# Designing a minibinder for a bacterial DUF551 domain-containing protein

The target is a DUF551 domain-containing protein from bacteria.

Target sequence: MKWIAMEEQKPTPKIQFALFLVATDKGVGVAEYWPMDGFRNLRISGNTQYSSYDVTHWMPLPQPPTE

Starting minibinder sequence: DNLDMAKVRRVEAAVSAIEAALPTASPSTLLIVAYALLYYLYNFLREVERRAGSRRARRARRALERIIRRLRRIIRRIERR

All structures and binding effects described here are computed rather than measured, and they could be mistaken.

## Helix 2 and the target's C-terminal loop

The first design makes the replacement V33I in the binder's helix 2, where valine rests against target L21. Placed in the starting sequence, V33I favorably shifts predicted binding. The isoleucine touches target M1 and P62 instead, so its extra carbon probably extends its reach across a nonpolar surface. This design becomes the parent sequence, on which further replacements are made.

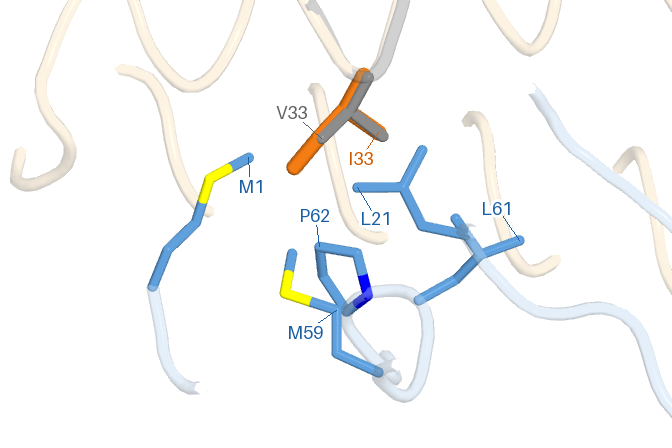
V33I beside target M1, L21 and P62, with the old side chain gray, the new one orange and target residues blue. Each close-up shows one of several predicted models, with close polar atoms joined by dashes; some don't hold up in repeat predictions, and the text doesn't count them.

Next comes A17N/L37I. Binder A17, in helix 1, lies against target P62, Q63 and P64, while binder L37 contacts target V30. The variant is predicted to perform far worse than the parent sequence. No reliable bound arrangement emerges, and this design alone cannot show which replacement is responsible.

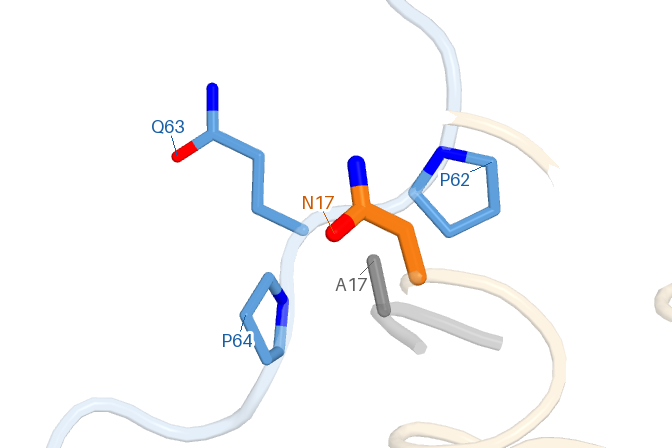
A17N with target P62, Q63 and P64.

A17N is then tested by itself, at the same contact with target P62 to P64. If you make this replacement, predicted binding goes down sharply, again without a dependable model of the complex. A17N is therefore enough to cause a large loss in this particular parent sequence, although no contacts are available to explain it.

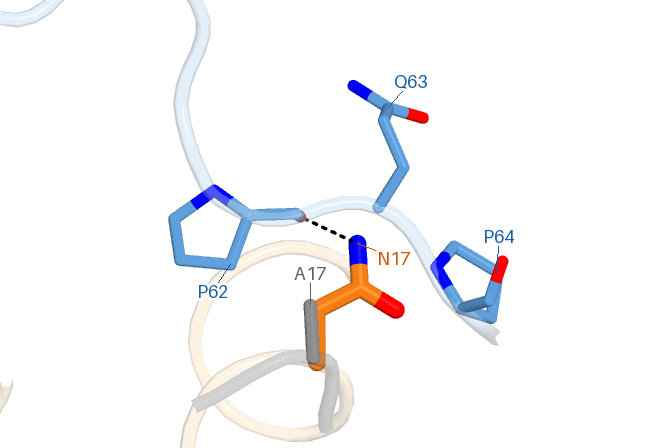
The single replacement A17N near target P62, Q63 and P64.

T29D/N43G changes two helix 2 residues: T29, which touches target M1, and N43, which touches target R43. With this pair, the binder is expected to bind more avidly. D29 stays against M1, and G43 only grazes the arginine. Binder Y40 now meets target R43, while binder Y39 loses target I44. Removing the asparagine side chain may let the arginine settle against Y40, but either replacement could supply the gain. Both enter the parent sequence.

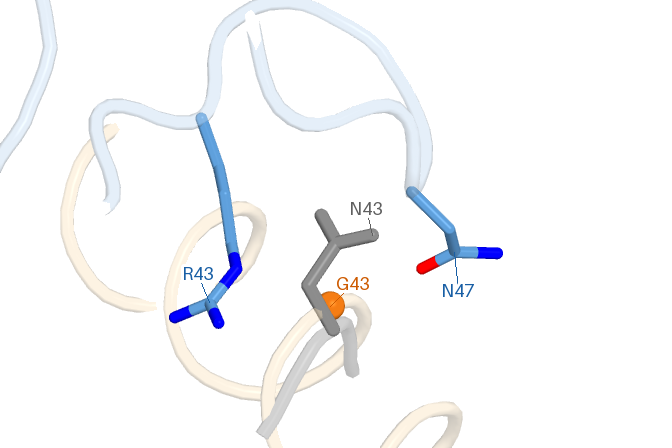
N43G with target R43 and N47.

In A13F/L37A, binder A13 starts against target P64 and binder L37 against target V30. Placed in the parent sequence, the pair shifts predicted binding very unfavorably, and the binder cannot be placed with confidence. A phenyl ring might crowd the loop, or alanine might leave a gap over V30; the two effects are not separated.

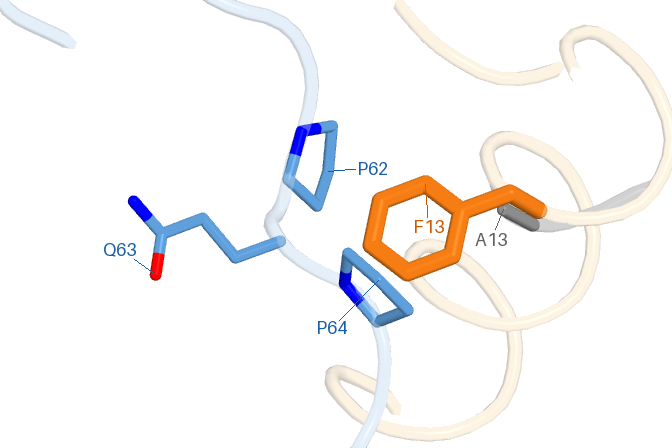
A13F laid onto the earlier design's pose, near target P62, Q63 and P64.

## The target's strands and flanking loops

K7R/D29N/L37Y involves both helices. Binder K7 lies on target F17 and forms a salt bridge with E32, while binder D29 and L37 touch target M1 and V30, respectively. In the prediction, the variant performs on par with the parent sequence. R7 preserves the lysine's contacts, and N29 has only a marginal hold on M1. Y37 reaches target L19, V30 and L61 and hydrogen bonds to the L19 backbone. Other contacts come and go, with binder I33 trading target P62 for M59, so gains and losses may cancel. The parent sequence is retained.

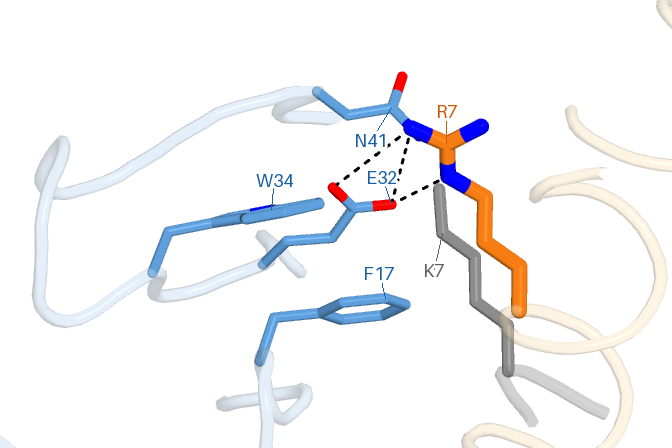
K7R with target F17, E32, W34 and N41.

The next design is A6M/A17N/E47D. Binder A6 touches target F17, A17 lies along target P62 to P64, and E47 forms a salt bridge with target R43. If you make these replacements, predicted binding goes up. M6 contacts target Q16, and D47 keeps the salt bridge. N17 retains the alanine's contacts and adds a hydrogen bond to the backbone of target P62. Binder I18 also meets P62 and binder D29 hydrogen bonds to the target M1 backbone, although binder Y40 loses target R43.

All three replacements are carried forward, with none individually credited. Given the earlier loss with A17N, the fit of asparagine here appears to depend on the rest of the binder.

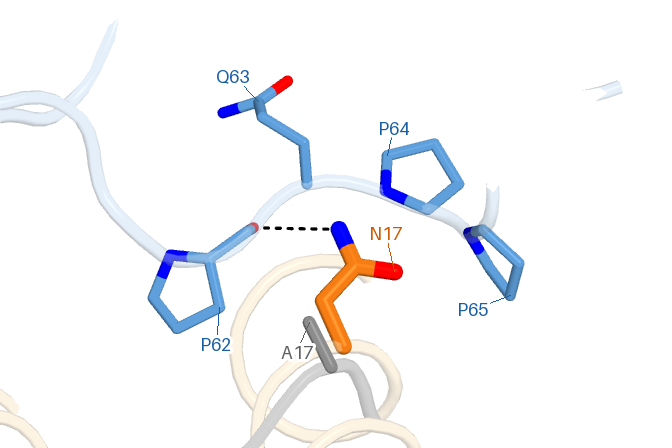
A17N with target P62, Q63, P64 and P65.

L3I/Y39S alters binder L3, which touches target F17 and W34, and binder Y39, which touches target S45. With these replacements, the binder is expected to bind about as before. I3 keeps only W34, and S39 just brushes target R43 and S45. The lost contacts seem to contribute little, but with no gain the parent sequence stands.

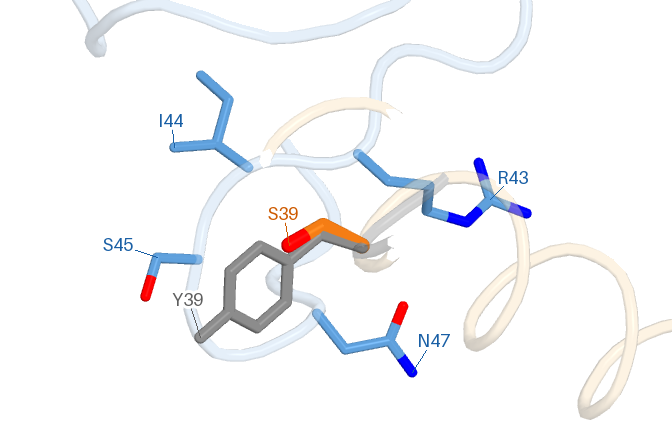
Y39S with target R43, I44, S45 and N47.

R10Y/A36V replaces the binder arginine lying across target I15 and F17 and the alanine facing target G29. In the parent sequence, the pair shifts computed binding strongly for the worse, leaving no credible bound model. Glycine lets a helix approach closely, so a branched valine opposite it may be too bulky. Exchanging the flexible arginine for a rigid ring could also be responsible.

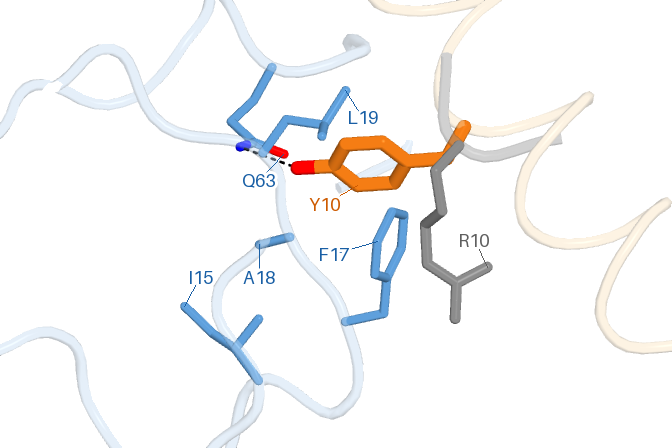
R10Y with target I15, F17, L19 and Q63.

A14K changes a helix 1 alanine that makes only glancing contact with target L61. This variant is predicted to perform far worse than the parent sequence, and its position on the target is unresolved. A long, charged side chain probably fits poorly in the space beside this leucine. A residue with little contact can still matter because it is small.

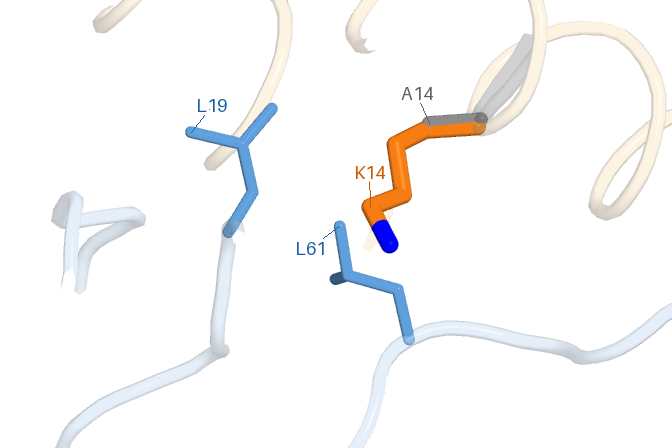
A14K laid onto the earlier design's pose, near target L19 and L61.

## Helix 1 and the charged contacts

In V11A/A21N, binder V11 only skims target L19, and binder A21 has no consistent partner. If you make both replacements, predicted binding rises. A11 remains marginal, while N21 hydrogen bonds to the backbone of target Q63. Binder R10 gains contact with target L19 and binder A20 with target P65, though binder R46 comes near the like-charged target R43. The hydrogen bond may anchor the helix, or the smaller residue at 11 may let it sit closer. Both replacements join the parent sequence.

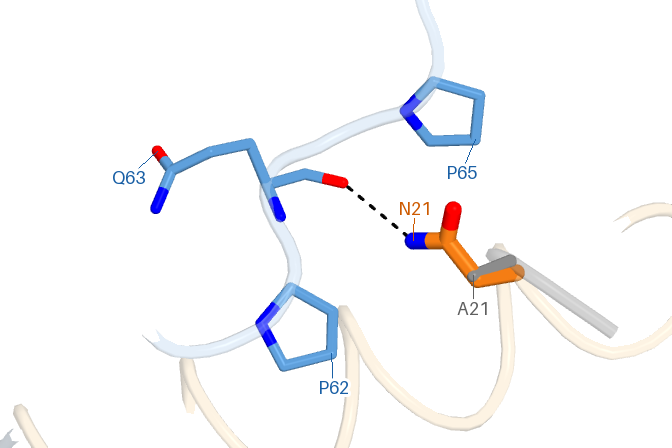
A21N with target P62, Q63 and P65.

K7R/D47L changes the binder's side of the salt bridges to target E32 and R43. With this pair, the binder is expected to bind much less avidly. R7 keeps F17 and E32 but approaches the positive target R40, and L47 hardly reaches R43. Since K7R was tolerated in an earlier combination, the lost salt bridge at 47 is the likelier cause, although the new repulsion may contribute.

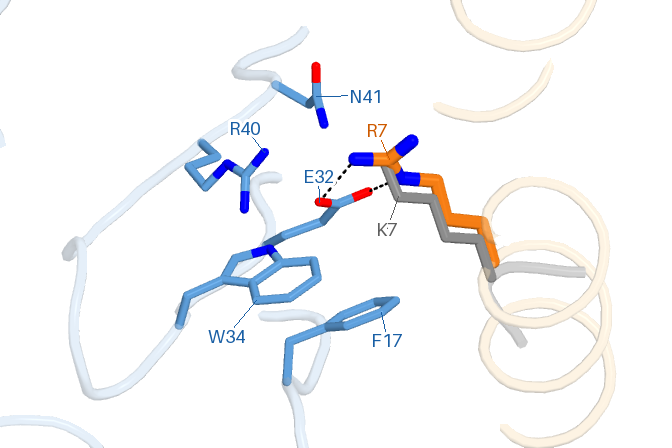
K7R with target F17, E32, W34 and R40.

A14Q/A20V/A36S replaces three binder alanines, which respectively graze target L61 and touch target P65 and G29. Placed in the parent sequence, they shift predicted binding very unfavorably, and no trustworthy complex results. Every replacement adds bulk, and those at 14 and 36 also add polarity. Crowding is plausible, but cannot be traced to one site.

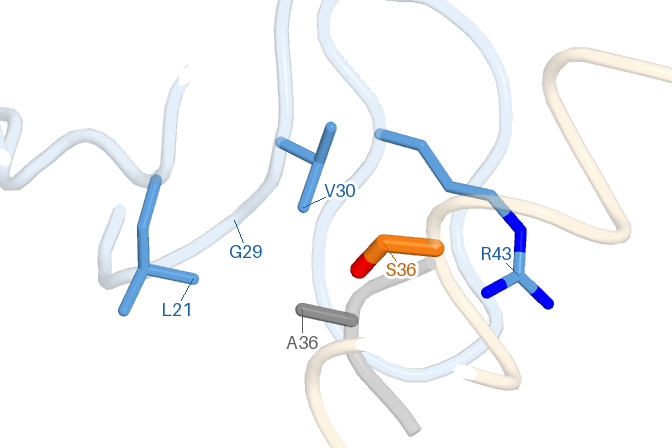
A36S with target L21, G29, V30 and R43.

A11S/Y40R changes binder A11, at the fringe of target L19, and binder Y40, which covers target L19 and V30 and both contacts and hydrogen bonds to E32. The variant is computed to perform far worse than the parent sequence, with no settled binding mode. Y40R is the stronger suspect, because tyrosine supplies both a ring for the nonpolar patch and a hydroxyl for the glutamate. It is not tested alone, however.

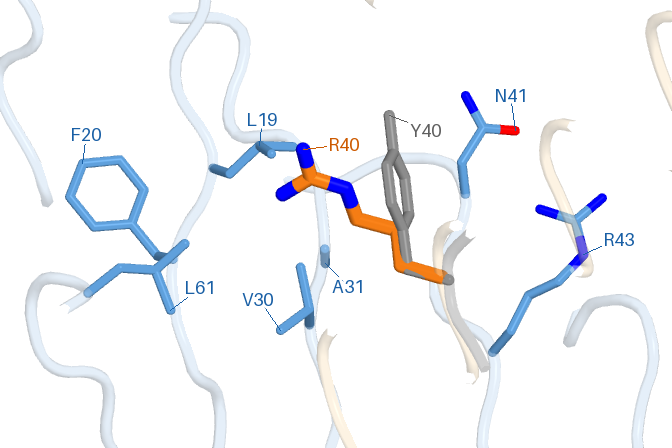
Y40R laid onto the earlier design's pose, near target L19, V30 and R43.

In M6F/K7R, binder M6 starts against target Q16 and F17, and K7 against target F17 and E32. If you make these replacements, predicted binding stays put. F6 adds target I15 and R7 keeps the salt bridge, but binder R10 loses target L19 and F17, including a hydrogen bond to the F17 backbone. The new contact may merely offset those losses, and the parent sequence is kept.

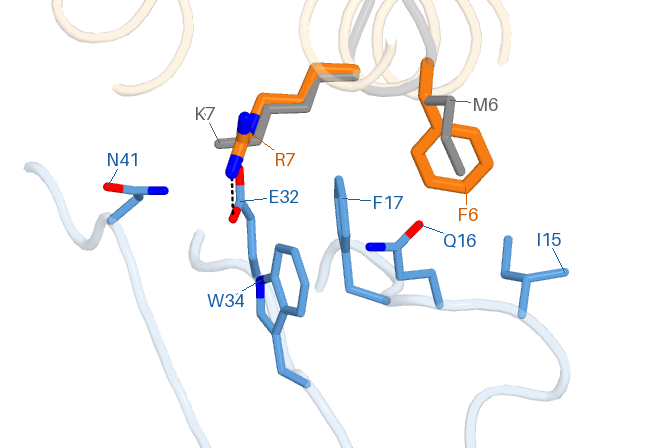
M6F and K7R with target I15, Q16, F17 and E32.

## The surface around G29 and V30, and the C-terminal loop

L37Y is now made alone, at the binder leucine that rests on target V30. With it, the binder is expected to bind far less avidly, and no convincing complex is found. Tyrosine was accommodated alongside K7R/D29N in an earlier parent sequence, so it is not simply too large. Its fit probably depends on the surrounding residues and how the helices sit.

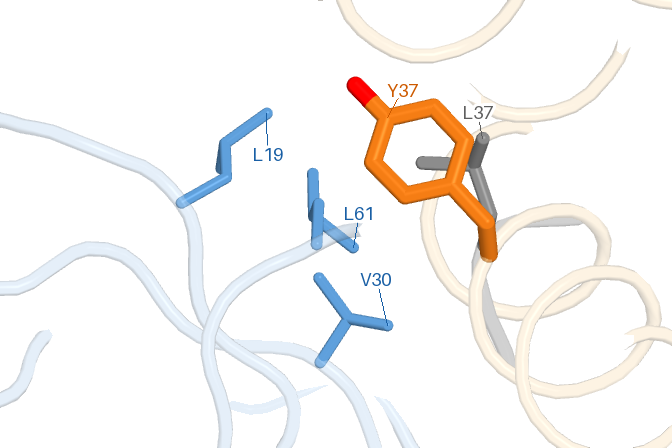
L37Y with target L19, V30 and L61.

A36V/F44Q/D47Q changes binder A36 opposite target G29, F44 with no lasting target contact, and D47 in its salt bridge to target R43. Together they shift predicted binding steeply downward, and the bound arrangement is uncertain. Added bulk at 36 and lost charge at 47 each recall earlier losses, though an effect of F44Q on the binder's own fold is also possible.

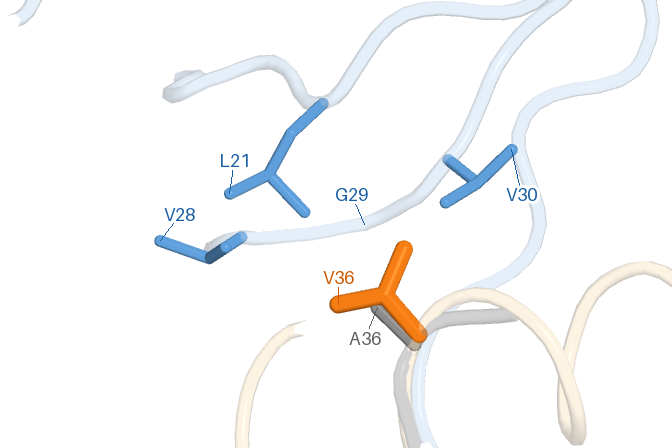
A36V laid onto the earlier design's pose, near target L21, V28, G29 and V30.

In N17E/L30I/A36H, binder N17 lies along target P62 to P64 and hydrogen bonds to the P62 backbone. Binder L30 grazes P62, and A36 faces target G29. The variant is predicted to perform far worse than the parent sequence. E17 keeps only Q63, I30 has no stable contact, and H36 meets target L21 and V28 instead of G29. Binder R10, A20 and L37 lose target L19, P65 and V30, respectively. Glutamate cannot donate a hydrogen bond as asparagine does, and histidine may lever the helix away.

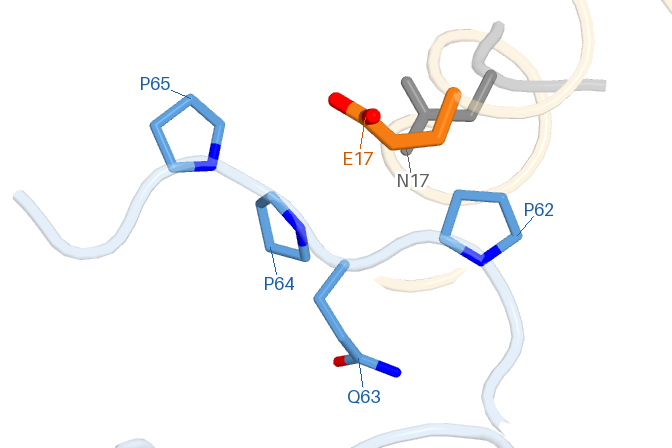
N17E with target P62, Q63, P64 and P65.

N21F/Y39F replaces binder N21, which hydrogen bonds to the target Q63 backbone, and binder Y39, which touches target S45. If you make this pair, predicted binding goes down. F21 spreads across target P62 to P65 without the hydrogen bond, binder N17 loses Q63, and F39 keeps S45. Because position 39 tolerated serine in an earlier combination, N21F is the likelier cause. Broader contact does not appear to make up for the polar anchor.

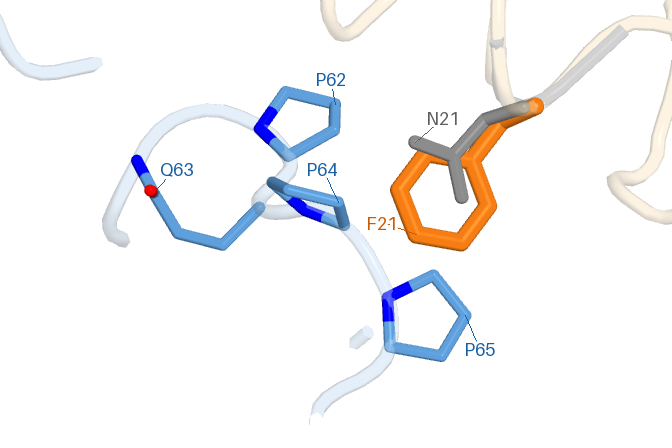
N21F with target P62, Q63, P64 and P65.

## What the target wants from a binder

The best design carries A6M/V11A/A17N/A21N/T29D/V33I/N43G/E47D. It is predicted to bind far better than the starting design, and its interface is modelled with confidence.

Final sequence: DNLDMMKVRRAEAAVSNIEANLPTASPSDLLIIAYALLYYLYGFLRDVERRAGSRRARRARRALERIIRRLRRIIRRIERR

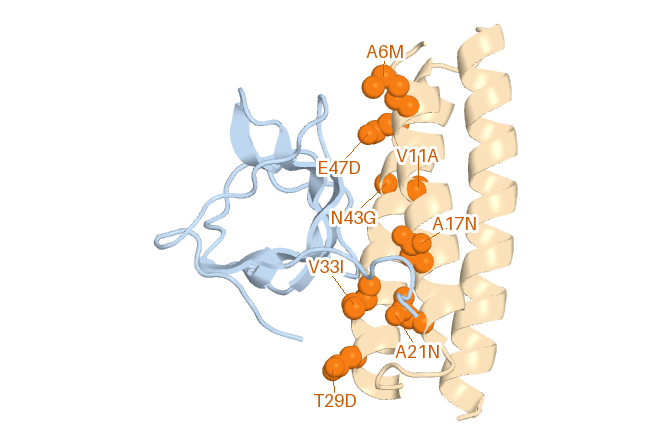
The final complex, with the target pale blue, the binder pale orange and side chains that differ from the start as orange spheres.

On helix 2, the predictions favor nonpolar coverage: binder I33 against target P62, L37 against V30, and Y40 over L19 and V30 with its hydroxyl toward E32. They also favor an acidic residue at binder position 47 to pair with target R43.

On helix 1, they favor lysine at 7 for target E32, with arginine sometimes tolerated, and R10 across target I15, F17 and L19. Asparagines at binder positions 17 and 21 suit the exposed backbone of the target's proline-rich loop, though N17 fits only in some sequence contexts. Binder positions 3, 6 and 39 appear more permissive.

The predictions argue against enlarging binder A14 or A36, removing the charge at 47, or disturbing L37 and Y40. Only A14K and L37Y among these are tested alone, so the other cautions are inferences from combined replacements.